The surface covered by the binder combined hydrophobic strand residues, one face of a helix and both ends of the target chain, with several charged side chains among them. The target was a WGR domain-containing protein from Cognatishimia, and the binder was a helical minibinder of 91 residues.

Target sequence: MAVCLLYQRRKARRPRFYRVEIAYDLFDNVAVLSEWGIAGGKASEARTTFSNLREASLEADRRRRRAQRKGYARFDRAVALI

Starting binder sequence: PSLEKRIFMQLAYFPGKPAEIGLQLIIAVADGKISKKNKKLYVKTFEEAVKDFKDLVKDYKKKGKSDSKIAKLKSIVNELKNIIKEIKKMH

Co-folded model of the target and the binder:
């Protein structure tokens, strides 16, 4: 089970993306994964694992706010339904 | 599961803005602190989600989707309603 936030920055000639994902692992730790780059190109990524959801949520919120300060705007597609 | 995890599990079904607001709610629940302004925002956000999923139940019934899928959507509605009750109890 994962929560995914997707953002896009369109001020450059080629749009850039920024994605933050929060997910539980097999050991009930919570990972925050960021992925970013030029859409369709190579992506950079960063992963940090936390022992609890609160700390992971704080980190994901910090990463989201940083991306929005850099001019990324929320860009989501509808969540697939069961 | 803890209230925080229950909220998290529902956020996987949300598009867009509700997921961001839901993360803020998880932090508030874990901290045990919620302002009156933020409580109103969280309740409104989750009430809008309840309405959206209720509309989806009606749509799936019209389209003749399987009973198991309809039951799953109804369980999401019920859990969201229960989460709203928990938010309203917070100080």
């Amino acid at each position: 089970m994962a929560v995914c936030l997707l953002y896009q920055r369109r001020k450059a000639r080629r749009p850039r993306f920024y994605r933050v994902e929060i997910a539980y692992d097999l050991f009930d730790n919570v990972a925050v994964l960021s992925e970013w780059g030029i859409a369709g190109g190579k992506a950079s990524e960063a992963r940090t694992t936390f022992s609890n959801l609160r700390e992971a949520s704080l980190e994901a919120d910090r990463r989201r706010r940083r991306a929005q300060r850099k001019g990324y705007a929320r860009f989501d597609r509808a969540v697939a339904l069961i | 599961p803890s209230l925080e995890k229950r909220i998290f599990m529902q956020l996987a079904y949300f598009p867009g803005k509700p997921a961001e607001i839901g993360l803020q709610l998880i932090i508030a629940v874990a901290d045990g602190k919620i302002s009156k302004k933020n409580k109103k925002l969280y309740v409104k956000t989750f009430e809008e989600a309840v309405k959206d999923f209720k509309d989806l139940v009606k749509d799936y019934k019209k389209k003749g989707k399987s009973d198991s899928k309809i039951a799953k959507l109804k369980s999401i509605v019920n859990e969201l309603k229960n989460i709203i009750k928990e938010i309203k109890k917070m100080h």

All structures were computed, and every statement about binding is a prediction from a modeled interface, not a measurement. Each step mutated the binder and was compared with the reference, the best design up to that point.

## Step 1: A12L and E20L

Together, A12L and E20L gave a large predicted loss. Binder A12 had rested against target M1, while E20 had contacted target L5 and R64, hydrogen-bonded to Y7 and formed a salt bridge with R74. The variant could not be placed reliably. Leucine cannot make those polar bonds, a plausible cause, although neither mutation was tested alone.

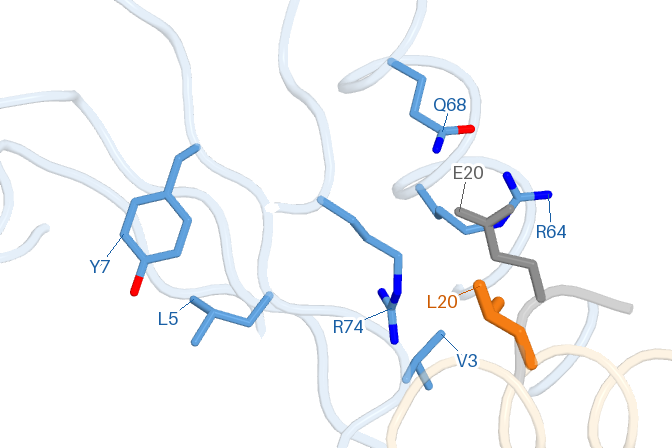
E20L near target Y7, R64 and R74, with the old side chain gray, the new one orange and target residues blue. In every panel, a dashed line is a polar contact in that particular model; the text goes by what most predictions agree on, which may be fewer bonds.

## Step 2: Y13H

Y13H ranked far better and became the reference. The tyrosine had grazed target M1, V79 and I82, whereas histidine lightly touched A80. Such marginal contacts did not explain so large an effect.

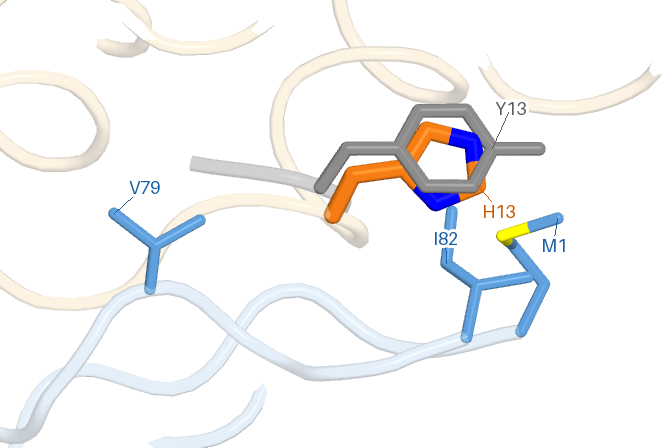
Y13H with target M1, V79 and I82.

## Step 3: K5R

K5R was predicted to impair binding and was dropped. Both side chains lay against target Y24 and formed a salt bridge with D28. Conserving the charge was therefore not enough, for reasons the contacts did not reveal.

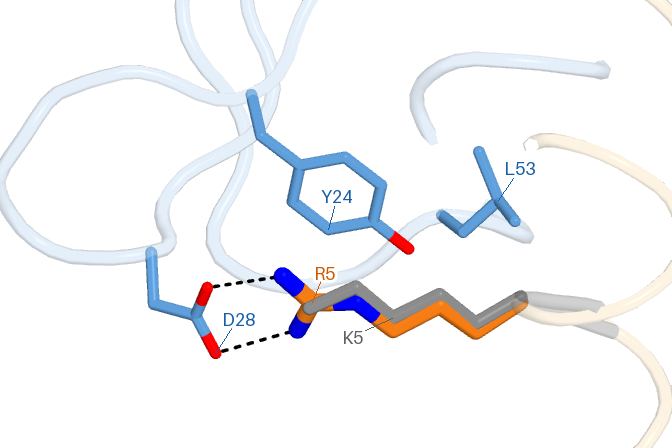
K5R beside target Y24, D28 and L53.

## Step 4: A12Q and K72L

The predicted effect of A12Q with K72L was positive, and both were carried forward. The two positions kept their respective target partners, M1 and I82, and binder K5 and M9 gained contact with M1. Fuller enclosure of that methionine may have helped, as may matching a leucine to the nonpolar isoleucine.

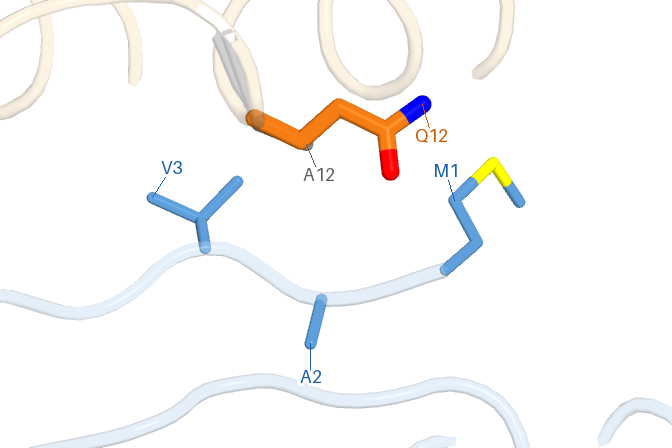
A12Q with target M1, A2 and V3.

## Step 5: L11A and K17E

L11A with K17E ranked about level with the reference, which was retained. Alanine kept only a trace of the leucine's contact with target V3. Glutamate still lay against target R74, without the lysine's like charge. A packing loss may have offset an electrostatic benefit, or both may have mattered little.

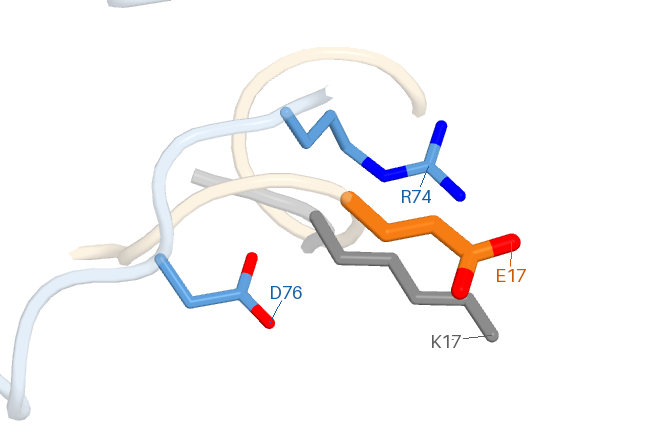
K17E near target R74 and D76.

## Step 6: E20R and F53Y

The variant carrying E20R and F53Y was expected to be a far weaker binder. No dependable complex emerged. Binder F53 had contacted target V79, and E20 had bonded to target Y7 and R74. An arginine beside target R64 and R74 would probably be repelled, though F53Y could also have contributed.

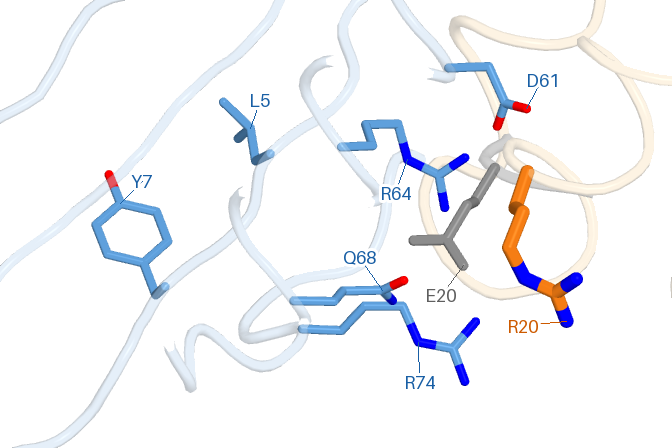
E20R among target Y7, D61, R64 and R74.

## Step 7: P15S and K17E

The predicted effect of P15S with K17E was neutral, and neither was kept. Proline's packing against target V79 gave way to glancing serine contacts with D76, A78 and V79. Binder E17 formed a salt bridge with target R74, showing that a variant can gain an ion pair without ranking better.

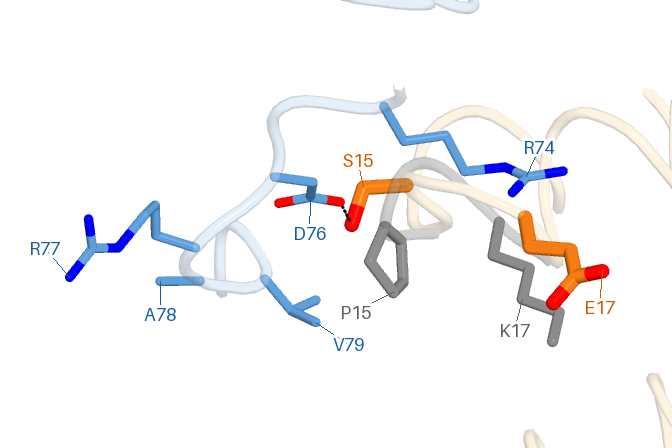
P15S and K17E with target R74, D76 and V79.

## Step 8: F8N

F8N alone produced a large predicted loss. The phenylalanine, in the binder's first helix, had nestled among target M1, A2, V3, I22, Y24 and L53. With asparagine, the binder's placement became uncertain, most likely because a small polar amide could not fill this hydrophobic site.

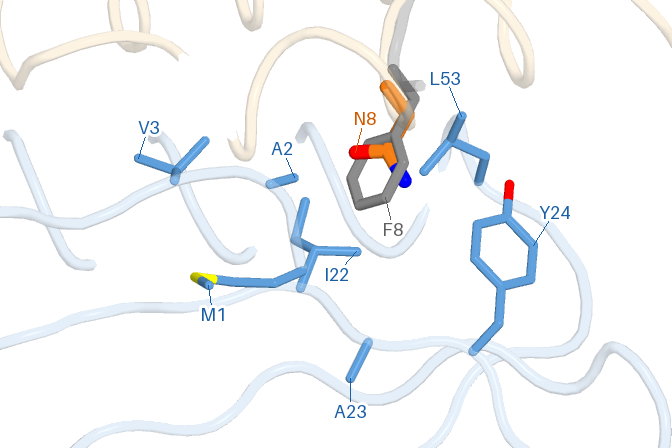
F8N among target M1, V3, I22, Y24 and L53.

## Step 9: Q12D

Q12D ranked far worse. Glutamine had lain against target M1, whereas aspartate only brushed A2 and V3. At target R74, contact with binder K17 was replaced by a backbone hydrogen bond from G16. Since alanine and glutamine were both accommodated, a charge beside this nonpolar patch may have been the problem.

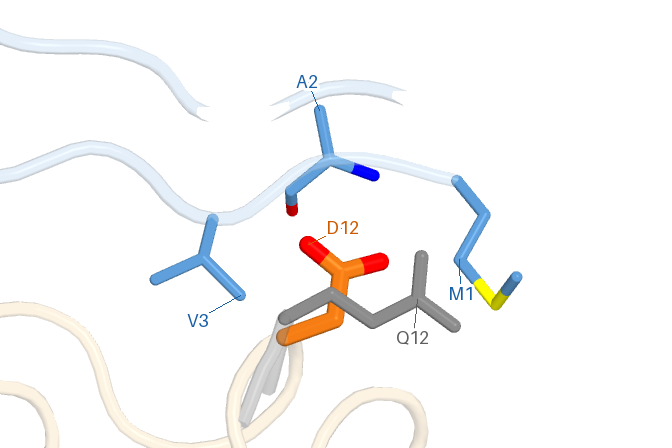
Q12D beside target M1, A2 and V3.

## Step 10: F8V and E20Y

Combining F8V with E20Y was predicted to impair binding severely. The model gave no trustworthy arrangement of the chains. Valine was probably too small for the site around target I22 and Y24, and tyrosine lacked the charge to pair with target R74. Either defect might have sufficed.

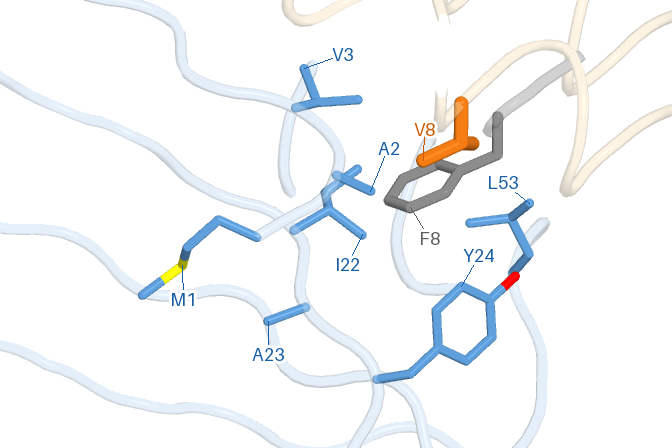
F8V among target M1, V3, I22, Y24 and L53.

## Step 11: I76Y

I76Y left the ranking essentially unchanged and was not adopted. Tyrosine, in the binder's fourth helix, made fuller contact with target I82 than isoleucine had, and binder H13 gained a backbone hydrogen bond with target A80. These additions brought no evident benefit.

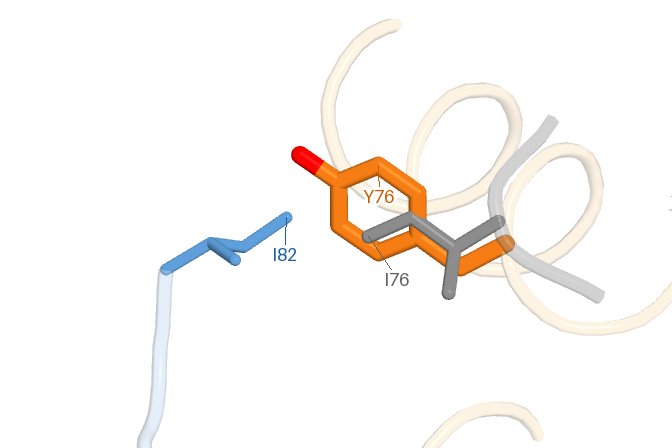
I76Y next to target I82.

## Step 12: K5Y and L23F

K5Y with L23F had a strongly negative predicted effect. Tyrosine preserved contact with target M1 and Y24 but lost the salt bridge to D28. Phenylalanine reached target V3 and S57 as well as the leucine's partner, I22. The missing ion pair, crowding by the new ring, or both could have been responsible.

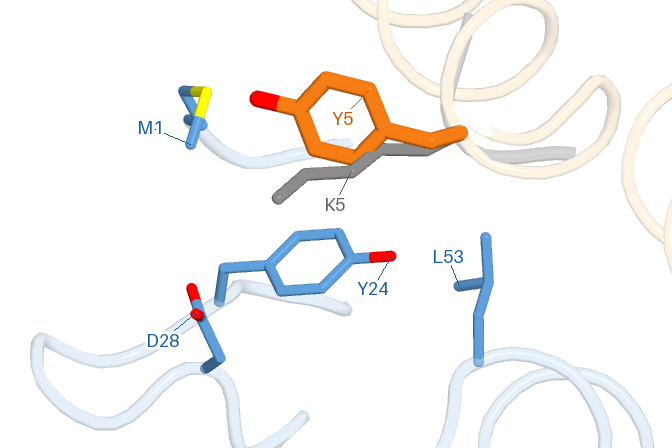
K5Y with target M1, Y24 and D28.

## Step 13: P15S and L56K

P15S and L56K yielded no clear predicted gain or loss, so the reference stood. Serine again loosened contact with target V79. Binder position 56 remained peripheral, skimming target L81 as leucine and both A80 and L81 as lysine, which may explain why a charge was tolerated.

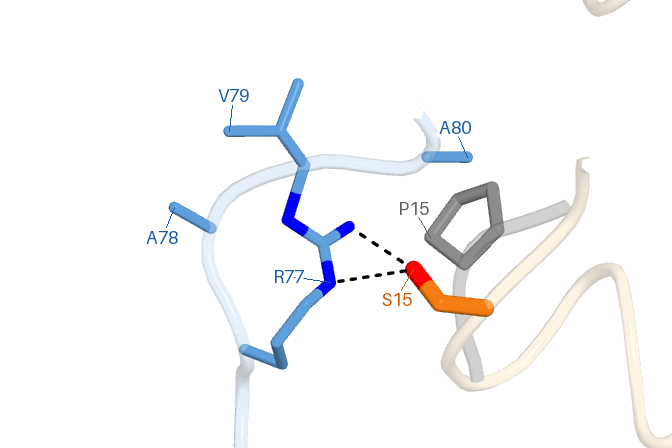
P15S near target R77, V79 and A80.

## Step 14: D31W and Y60L

With D31W and Y60L, the design was expected to be a weaker binder. Tryptophan lay against target R54 in place of the aspartate's salt bridge, and binder position 60 lost its faint contacts with target L81 and I82. Packing may have been a poor substitute for charge pairing, but the two mutations were not separated.

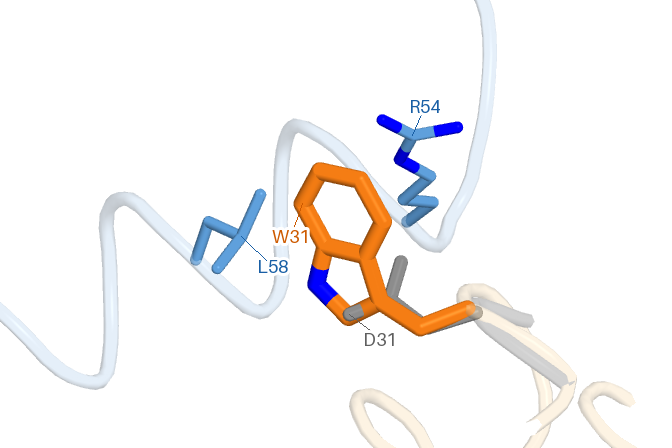
D31W beside target R54 and L58.

## Step 15: E4V and D31Q

A large predicted loss followed E4V with D31Q. Binder E4 had only grazed target L53, while D31 had paired with target R54, and the variant had no well-defined binding position. Removing that salt bridge was again a plausible cause, although a role for E4V could not be excluded.

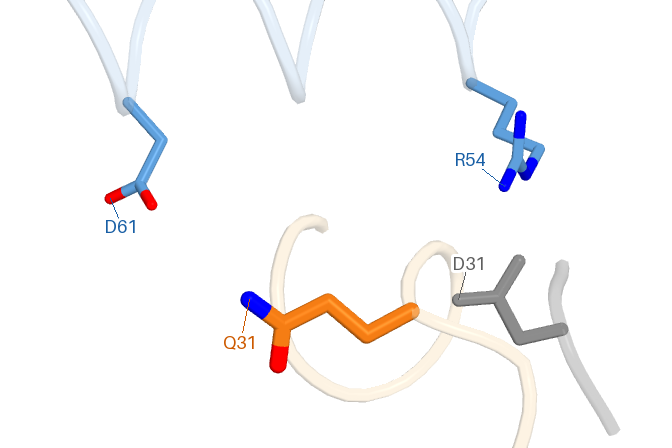
D31Q near target R54 and D61, with the variant superimposed on the earlier design's pose.

## Step 16: F14M and L23I

F14M with L23I was predicted to improve binding, and this variant became the reference. Neither residue at binder position 14 touched the target consistently. Isoleucine at position 23 kept target I22 and added S57. Its branched shape may have fitted better, though an indirect effect of F14M on the binder's loop was also possible.

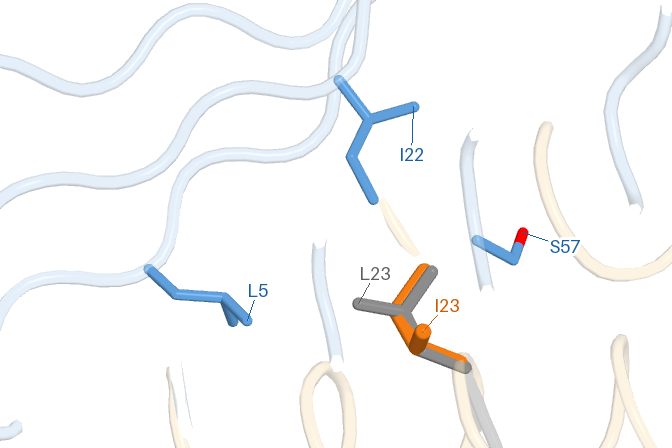
L23I with target L5, I22 and S57.

## Step 17: M9I

M9I ranked about the same as the reference and was not retained. Both side chains contacted target M1, suggesting that either hydrophobic residue could serve. New contacts from binder Q12 to target A2 and from binder K69 to target I82 made no apparent difference.

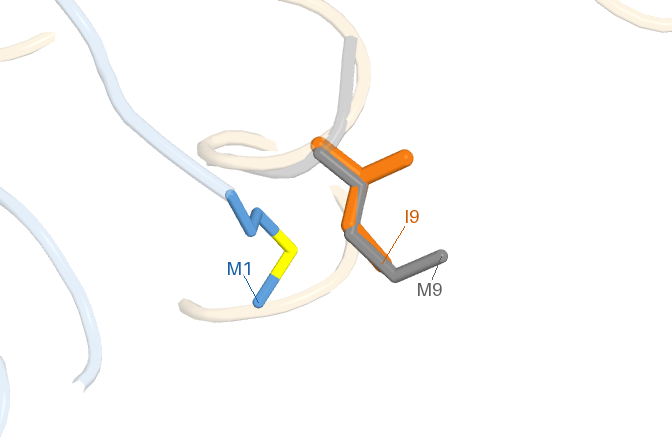
M9I next to target M1.

## Step 18: E20M and L72I

The pair E20M and L72I ranked worse. Methionine stayed against target R64 but lost the hydrogen bond to Y7 and the salt bridge to R74. Binder position 72 still contacted target I82, making the lost polar bonds the likelier, though unproven, explanation.

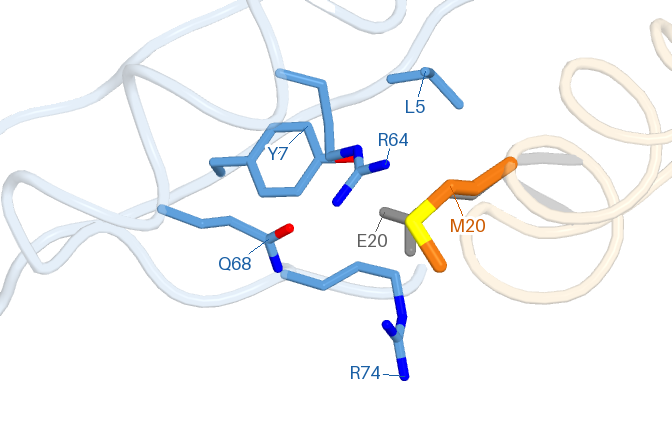
E20M among target Y7, R64 and R74.

## Final design and interface preferences

The best design came from step 16. It carried A12Q, Y13H, F14M, L23I and K72L, and ranked far better than the start.

Final binder sequence: PSLEKRIFMQLQHMPGKPAEIGIQLIIAVADGKISKKNKKLYVKTFEEAVKDFKDLVKDYKKKGKSDSKIALLKSIVNELKNIIKEIKKMH

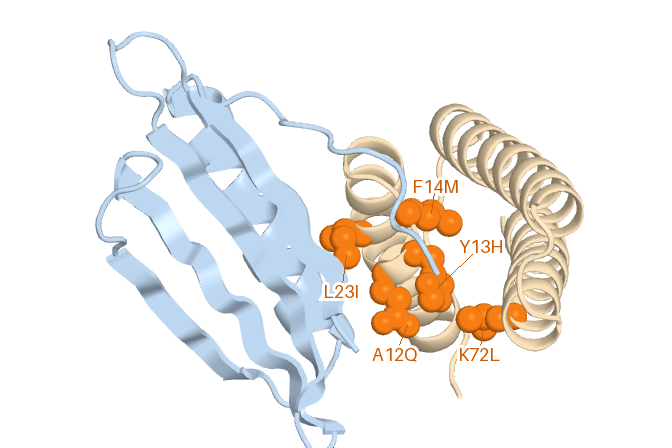
The final complex, with the target pale blue, the binder pale orange and side chains that differ from the start as orange spheres.

The predictions favored a hydrophobic center built on binder F8, whose ring occupied the site around target V3, I22, Y24 and L53. Binder I23, I26 and I27 extended this packing along the target helix, M9 covered target M1, and L72 met target I82. Histidine was strongly preferred to tyrosine at binder position 13, without a clear structural reason.

Around that center, the predictions favored complementary charges: binder K5 for target D28, binder E20 for target R74 and the hydroxyl of Y7, and binder D31 for target R54. Every variant replacing one of these ranked worse, although the evidence for E20 and D31 came only from paired mutations. The other changes to avoid were a small side chain at binder position 8 and aspartate at 12. The substitutions tried at binder positions 9, 11, 15, 17, 56 and 76 were tolerated but offered no predicted gain.